The target was a phasin domain-containing protein from Alphaproteobacteria, possibly a single domain of it, with the sequence: MADPIYQVPNEVRDFAEKSVEQARKAFEGFAGAAHKALHSSSDLPLVPSEAKDMGAKAFSYAEANVNAAFDLAQKLVHAKDPQEVFQLQSEFVKTQLNSIQEQTKELGAAFQRVTTKKT

The starting design was a 66-residue minibinder with the sequence: KKKLKEFYKSAVSTILKAVKNFMNQFSKFSGSNDSEIKKLLKEFKKAVRELEERIEEFVEEFEEED

Folding the sequences together gives this model.
Amino acid sequence: MADPIYQVPNEVRDFAEKSVEQARKAFEGFAGAAHKALHSSSDLPLVPSEAKDMGAKAFSYAEANVNAAFDLAQKLVHAKDPQEVFQLQSEFVKTQLNSIQEQTKELGAAFQRVTTKKT
Amino acid sequence: KKKLKEFYKSAVSTILKAVKNFMNQFSKFSGSNDSEIKKLLKEFKKAVRELEERIEEFVEEFEEED
């Protein structure tokens, strides 16, 4: 069975894949602690629900963006040829630009609701 | 090729940018000085740097010397 033109030793690929998962697990630990800290602050009964919603959205969006970046890295490690690498990168950039635009729009609307309600 | 190496480096840069944005959002909403969170953040940053090194080694296995 002939190897494809785009070849990486399996051991190097396995190390890269394990490094992606190690970084993802370290992020999960950090994000879990940060999420718990944010929940402790938002347990106060005087915190408006719009402020809690804005904080939860911002945190959730940032977490999703990091996870999407880890997913890209994992796919790139397993790409079978340079064309697939290019396609994966291009799709990711397009998807992330759209996601960031929507996230900014939604956070802006949430922030506006917080400030107008508090007045 | 340089083109392939640039694609993998761009992916790592994207991860680092996403991490930076996550930290900025957390700092704005948490009030900040939880030492446990700072320690976990340092561990996460270390894991990302190790990931960057492994991806660079992965890419170097494909590069041909001119």
């Amino acid at each position: 069975m002939a190897d494809p033109i785009y070849q990486v030793p399996n051991e190097v690929r396995d190390f890269a894949e394990k490094s992606v998962e190690q970084a993802r697990k370290a992020f999960e630990g950090f994000a879990g602690a940060a999420h718990k800290a944010l929940h402790s602050s938002s347990d106060l009964p005087l915190v408006p629900s719009e402020a809690k919603d804005m904080g939860a959205k911002a945190f959730s969006y940032a977490e999703a963006n990091v996870n999407a970046a880890f997913d890209l890295a994992q796919k790139l490690v397993h790409a079978k040829d340079p064309q697939e690498v290019f396609q994966l990168q291009s799709e990711f950039v397009k998807t992330q630009l759209n996601s960031i635009q929507e996230q900014t729009k939604e956070l802006g609307a949430a922030f506006q609701r917080v400030t107008t309600k508090k007045t | 090729k340089k083109k392939l190496k640039e694609f993998y480096k761009s992916a790592v840069s994207t991860i680092l940018k996403a991490v930076k944005n996550f930290m900025n959002q957390f700092s704005k909403f948490s009030g900040s000085n939880d030492s446990e969170i700072k320690k976990l953040l340092k561990e996460f940053k270390k894991a990302v740097r190790e990931l960057e090194e492994r991806i660079e080694e992965f890419v170097e296995e494909f590069e041909e010397e001119d």

The site was a long, mostly nonpolar surface formed by the target's helices. On the binder's first helix, L4, F7 and Y8 covered the patch around target L76, V85 and F86. Further along, I15 met target A69 and F70, while F22 and F26 lay against a region that included target F27, F30, A34 and F59. The second helix ran back from target F30, placing F44 against target F27 and F70, and F58 among target V8, V12, R13, A16 and V77.

All structures and binding outcomes were computed, and none was checked by experiment. Residues belong to the binder unless marked as the target's.

## Design 1: F7Q, R54Y

Together, F7Q and R54Y were predicted to impair binding relative to the starting design. F7 had rested on target V85 and F86, and R54 on target S19. The mutant could not be placed reliably, so its contacts were unknown. A polar glutamine may have suited the nonpolar patch poorly, but its effect could not be separated from that of the tyrosine. The starting design remained the running best.

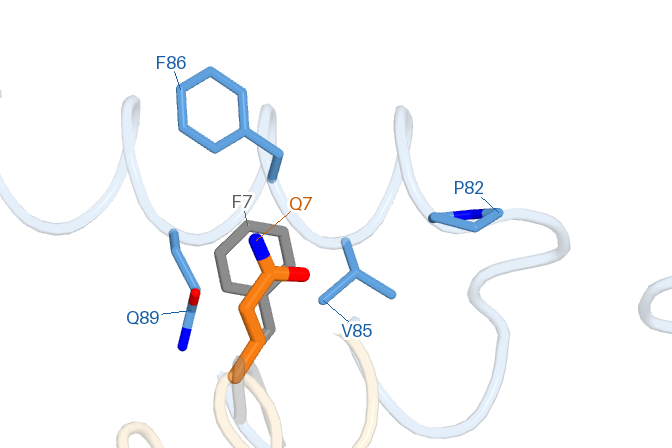
F7Q beside target P82, V85, F86 and Q89, with the old side chain in gray, the new one in orange and target residues in blue. The close-ups each come from a single predicted structure, whose polar contacts are dashed; some don't hold up in repeat predictions, and the text doesn't count them.

## Design 2: I15M, F29L, F44R

The combination of I15M, F29L and F44R was computed to be unfavorable and was dropped. I15 and F44 had both touched target F70, one from each helix, while F29 had covered target G55 and A58. No dependable complex emerged. One plausible cost was putting a charged arginine where a ring had met target A26, F27 and F70.

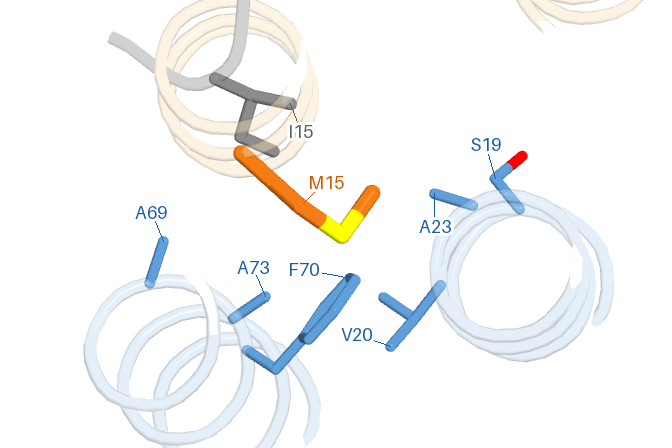
I15M with target S19, V20, A23, A69, F70 and A73.

## Design 3: F7V

F7V alone was predicted to boost binding greatly. The phenylalanine had reached target V85 and F86; valine kept these and added target L76 and Q89. Nearby, K3 and L4 gained contact with target F86, and further along V19 met target V66, although S10 lost its hydrogen bond to target Q89. The compact, branched side chain probably let the first helix settle closer than the bulky ring had allowed. This design became the running best.

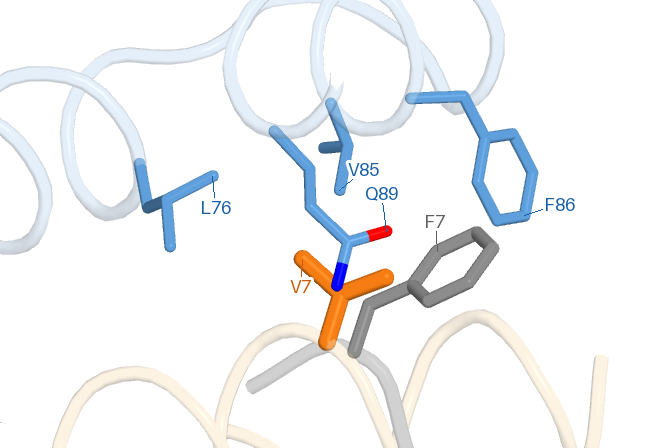
F7V among target L76, V85, F86 and Q89.

## Design 4: I15M, F44R, A47I

The predicted effect of I15M, F44R and A47I was strongly negative, and none was kept. The original residues had met a nonpolar stretch comprising target A23, A26, F27, A69 and F70, and the mutant had no trustworthy placement. Burying a charge at position 44 or crowding target A23 with isoleucine could have contributed. The recurrence of I15M and F44R cast suspicion on that pair without distinguishing between them.

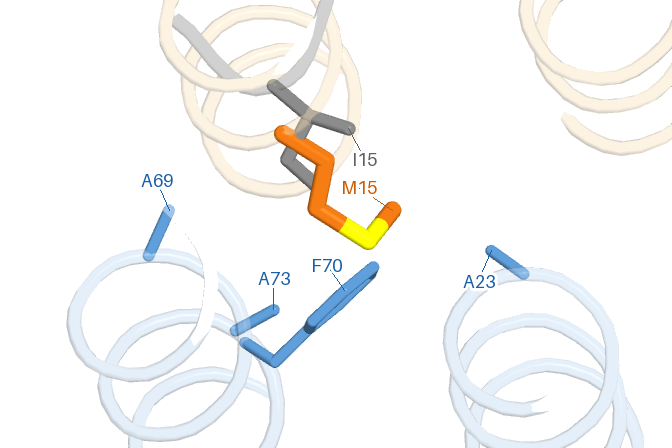
I15M near target A23, A69, F70 and A73.

## Design 5: S30L, E50D

S30L with E50D was predicted to diminish binding sharply, and the pair was discarded. In the running best, the loop residue S30 only grazed target L38 and S41, and E50 had similarly marginal contact with target S19 and Q22. The mutant's position on the target was uncertain, and these light contacts did not explain so large an effect.

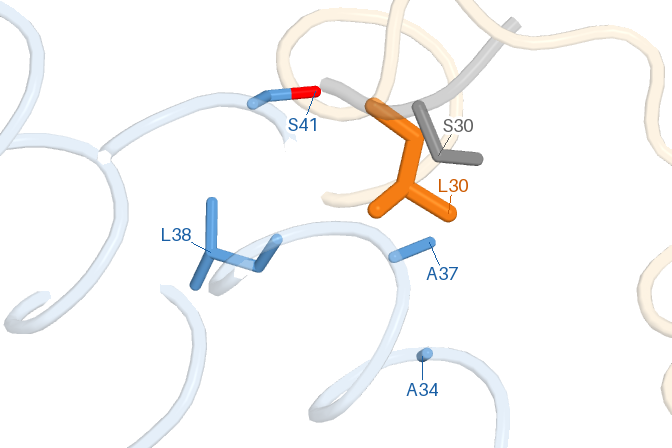
S30L with target A34, A37, L38 and S41.

## Design 6: V7T, F29L, I37A

V7T, F29L and I37A were together computed to be unfavorable. Threonine at position 7 retained target V85 and Q89 but lost target L76 and F86. Alanine at position 37 still touched target F30 but no longer reached target A33, whereas L29 added target F59. Thinner nonpolar coverage at positions 7 and 37 may have outweighed that gain. Design 3 stayed the running best.

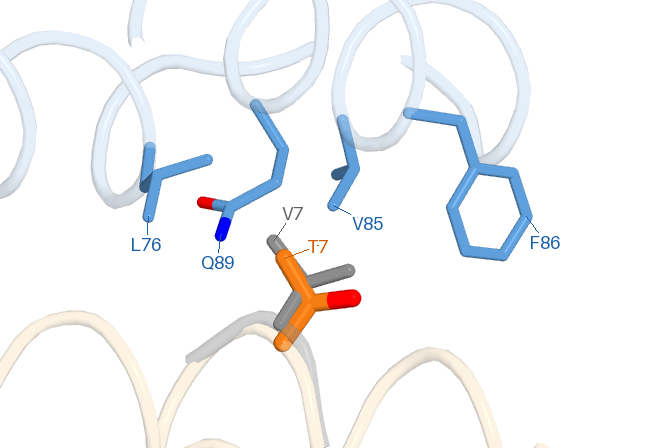
V7T beside target L76, V85, F86 and Q89.

## Design 7: T14Q, V19S

T14Q and V19S were jointly predicted to improve binding. T14 had rested against target F92 and V19 against target V66. Afterwards, Q14 only brushed target A69 and F92, and S19 scarcely reached target V66, while L4 gained contact with target I5. Looser local contacts did not readily explain the improvement, though the helix may have shifted to a better overall fit. Both mutations joined F7V in the running best.

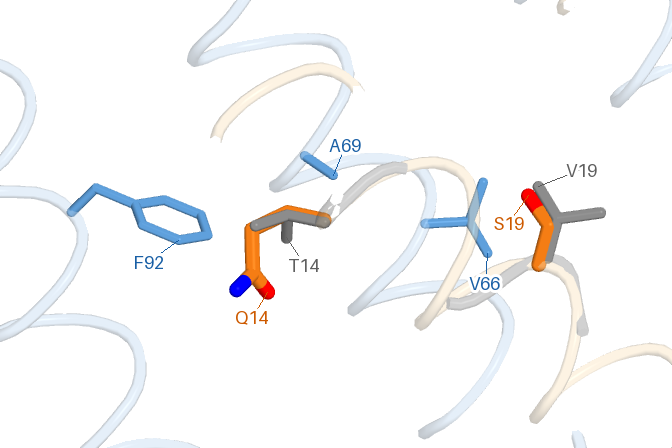
T14Q and V19S with target V66, A69 and F92.

## Design 8: L40S, F62W

The predicted effect of L40S with F62W was negative, so neither was carried forward. F62 had lain against target P4, I5 and V8. The larger tryptophan kept target V8 but otherwise met target Y6, A79, D81 and V85. S40 still touched target F30, but I37 moved from that ring to target A34 and A37. L4 also lost target I5, and E61 lost target V8. Rearrangement at either end of the second helix could have been responsible.

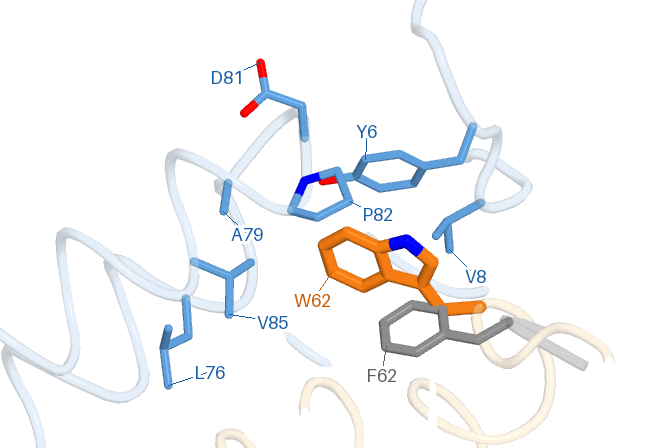
F62W with target Y6, V8, L76, A79, D81, P82 and V85.

## Design 9: F58I

The single mutation F58I was predicted to impair binding severely and was rejected. The phenylalanine had spanned target V8, V12, R13, A16 and V77, whereas isoleucine held only target V8 and V77. R54 picked up target A16 and F62 picked up target Y6, but both L4 and F62 lost target I5. Nonpolar character alone seemed insufficient here: the reach and flat face of the ring probably helped it bridge separate target helices.

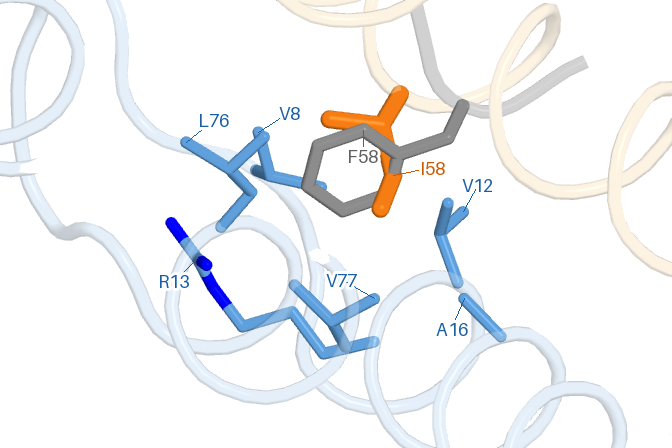
F58I among target V8, V12, R13, A16, L76 and V77.

## Design 10: D66N

D66N left predicted binding essentially unchanged and was not kept. Neither aspartate nor asparagine made a lasting contact with the target from the binder's C-terminus, consistent with this side-chain charge mattering little.

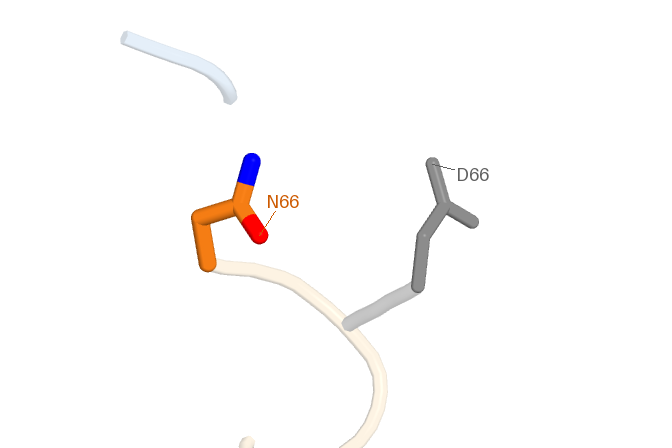
D66N, with the old binder laid onto the new pose and no target residue close enough to draw.

## Design 11: E43D

E43D was computed to be neutral. Both acidic side chains only skimmed target A26, so shortening this one probably removed little from the interface. F58 lost its contact with target V12 without evident cost. Design 7 remained the running best.

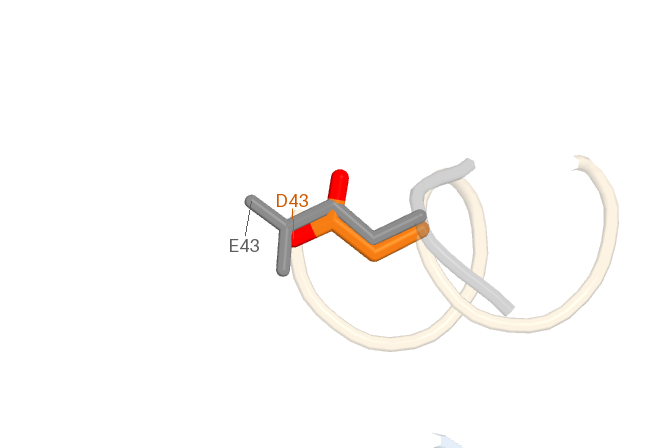
E43D, with no target residue near enough to be shown.

## Design 12: S30K, E65T

S30K and E65T had no appreciable predicted effect and were not retained. S30 had been at the fringe of target L44, and lysine stayed peripheral, near target S41 and L44. Threonine at position 65 settled against target Q7, which glutamate had only grazed. Firmer contact from the binder's tail apparently added little.

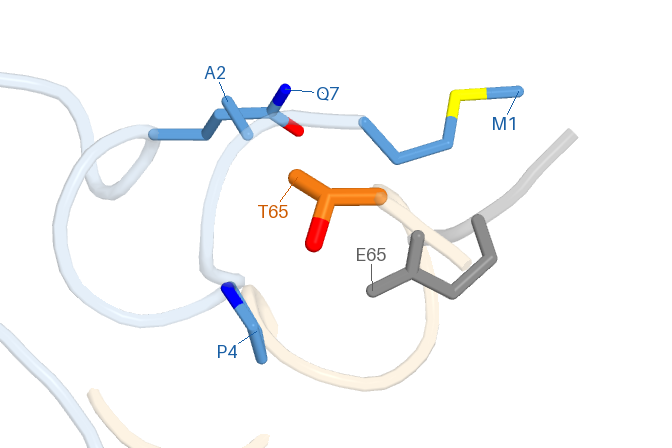
E65T near target M1, A2, P4 and Q7.

## Design 13: L51F, R54Y, F62E

L51F, R54Y and F62E were computed to be highly unfavorable and were dropped. L51 had contacted target S19 and V20, R54 target F15 and S19, and F62 target P4, I5 and V8. No reliable arrangement was found for the mutant. New rings on neighboring helical turns may have crowded the surface around target S19, or glutamate may have been a poor match for the nonpolar partners of F62.

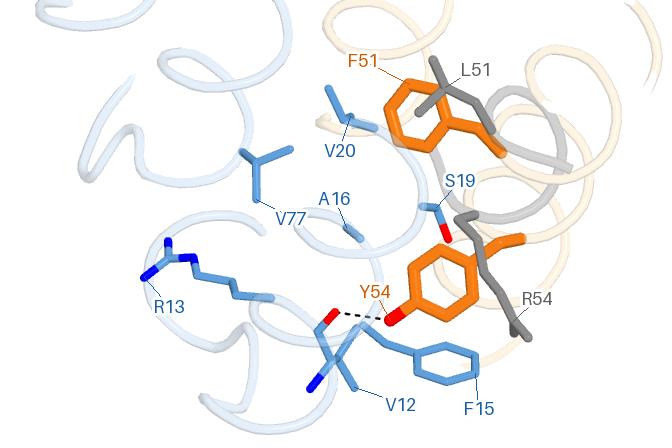
L51F and R54Y with target V12, R13, F15, A16, S19, V20 and V77.

## Design 14: K3P, L40R, L51M

K3P, L40R and L51M were together predicted to boost binding. Proline, often tolerated in a helix's first turn, sat against target F86, which lysine had hardly reached. R40 preserved the contact with target F30, plausibly because arginine can lie along an aromatic face. The flexible M51 kept target S19 and V20 and extended to target A23. No single mutation could be credited, and all three entered the running best.

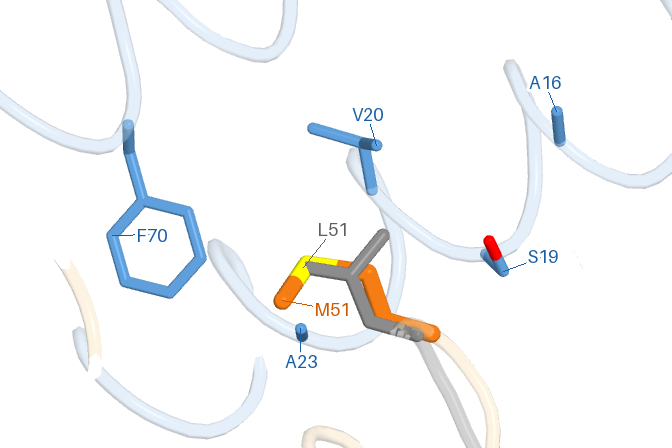
L51M with target A16, S19, V20, A23 and F70.

## Design 15: V7T, I15V, L41K

Predicted binding held steady with V7T, I15V and L41K, which were not adopted. T7 lost target F86 but formed a hydrogen bond to target Q89, possibly a compensating exchange. V15 retained target A69 and F70, and K41 still touched target F30. Elsewhere, M51 gained target F70 and I55 gained target V77. Threonine, similar in shape to valine, thus appeared tolerable at position 7 in this setting.

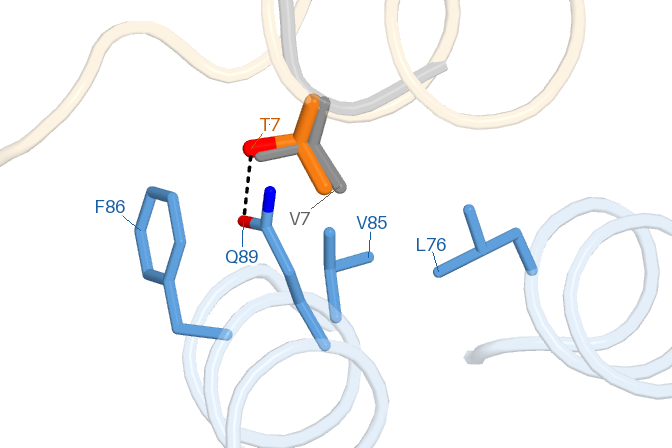
V7T among target L76, V85, F86 and Q89.

## Design 16: I15V, D34N

The predicted effect of I15V with D34N was negligible. Valine met target A69 and F70 as isoleucine had, and loop position 34 had no persistent partner before or after. New contacts of F22, M51 and I55 with target V66, F70 and V77, respectively, brought no net benefit. Design 14 stayed the running best.

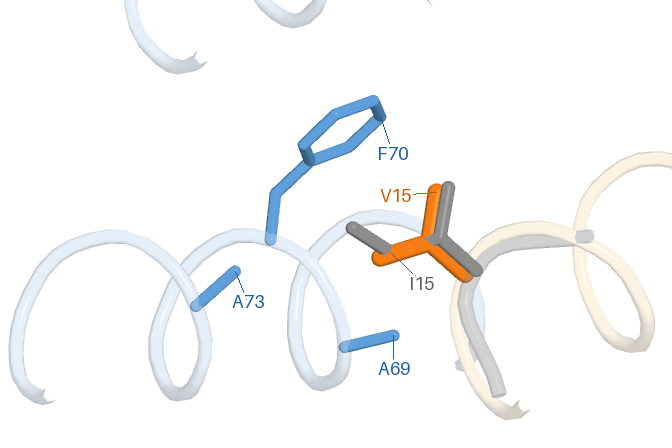
I15V beside target A69, F70 and A73.

## Design 17: S30L, I37V, F62I

S30L, I37V and F62I were computed to be neutral overall and were not kept. L30 made fuller contact with target L38, and V37 preserved target F30 and A33. I62 gave up target P4 and I5 and only brushed target V8, while L4, Q25 and F58 also lost some contact. The ring at position 62 therefore seemed dispensable, unless the gain at position 30 masked its loss. Tolerance of S30L also hinted that E50D had mattered in design 5, although the backgrounds differed.

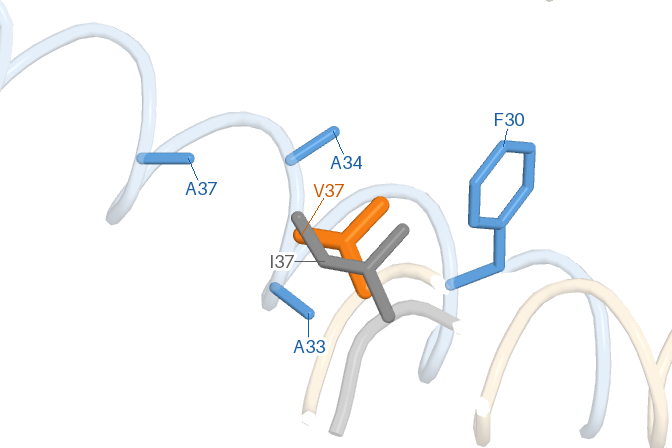
I37V with target F30, A33, A34 and A37.

## Design 18: F26E, F44V, F62Y

F26E, F44V and F62Y were predicted to diminish binding greatly and were rejected. E26 lost target A37 and L38 and put a carboxylate against the nonpolar target F30, A34 and F59. V44 touched target A26 and F30 but no longer reached target F27 or F70, and Y62 retained only target P4. Removing the central rings at positions 26 and 44 was a likely cause, though no mutation was isolated.

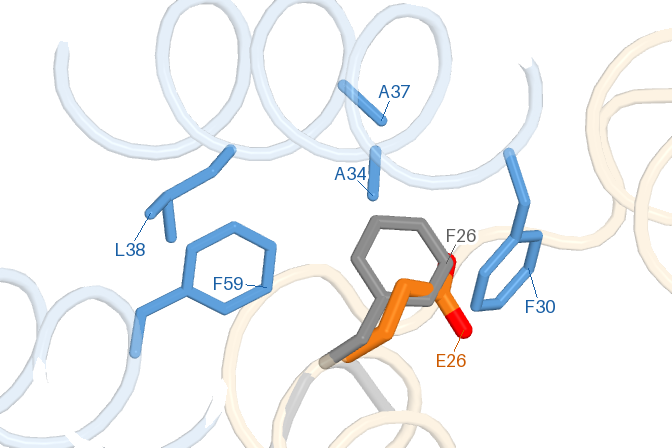
F26E among target F30, A34, A37, L38 and F59.

## Design 19: I15V

On its own, I15V was predicted neither to improve nor to impair binding, and the running best stood. Contact with target A69 and F70 survived the loss of a methyl group. As in the other designs carrying I15V, M51 reached target F70 and I55 reached target V77, suggesting that the second helix compensated for the smaller side chain.

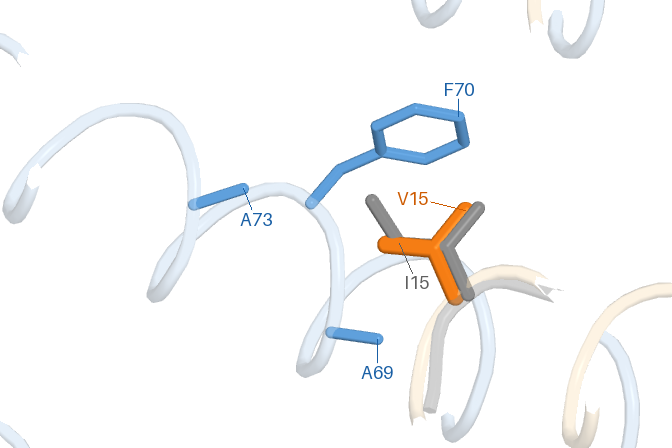
I15V with target A69, F70 and A73.

## The final design and the target's preferences

Design 14 was the best overall, with predicted binding far better than that of the starting design. It carried K3P, F7V, T14Q, V19S, L40R and L51M, giving the sequence: KKPLKEVYKSAVSQILKASKNFMNQFSKFSGSNDSEIKKRLKEFKKAVREMEERIEEFVEEFEEED

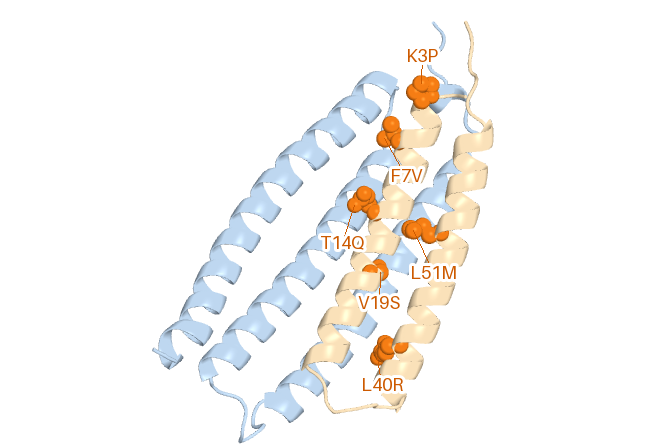
The whole final complex, with the target in pale blue, the binder in pale orange and side chains that differ from the start as orange spheres.

The predictions favored a long nonpolar face across both binder helices, with side-chain size matched to each patch. The clearest evidence came from single mutations. Position 7 favored compact valine over phenylalanine against target L76, V85, F86 and Q89, whereas position 58 favored phenylalanine over isoleucine for spanning target V8, V12, R13 and A16.

In the center, F22, F26 and F44 engaged the aromatic cluster of target F27, F30, F59 and F70. The predictions favored keeping the rings at positions 26 and 44, though these were changed only in combinations. F22 was never varied, nor were L4 and Y8, the latter hydrogen-bonded to the backbone of target L76, so their importance rested on modelled contacts alone. Position 15 accepted isoleucine or valine. Polar Q14 and S19 were favored as a pair, and P3, R40 and M51 as a group, while the changes tried at positions 34, 43, 65 and 66 made little difference.

The features to avoid, according to the predictions, were a bulky ring at position 7 and loss of the ring at position 58. With less certainty, they also included charge at positions 26, 44 or 62 and new aromatic bulk at positions 51 and 54.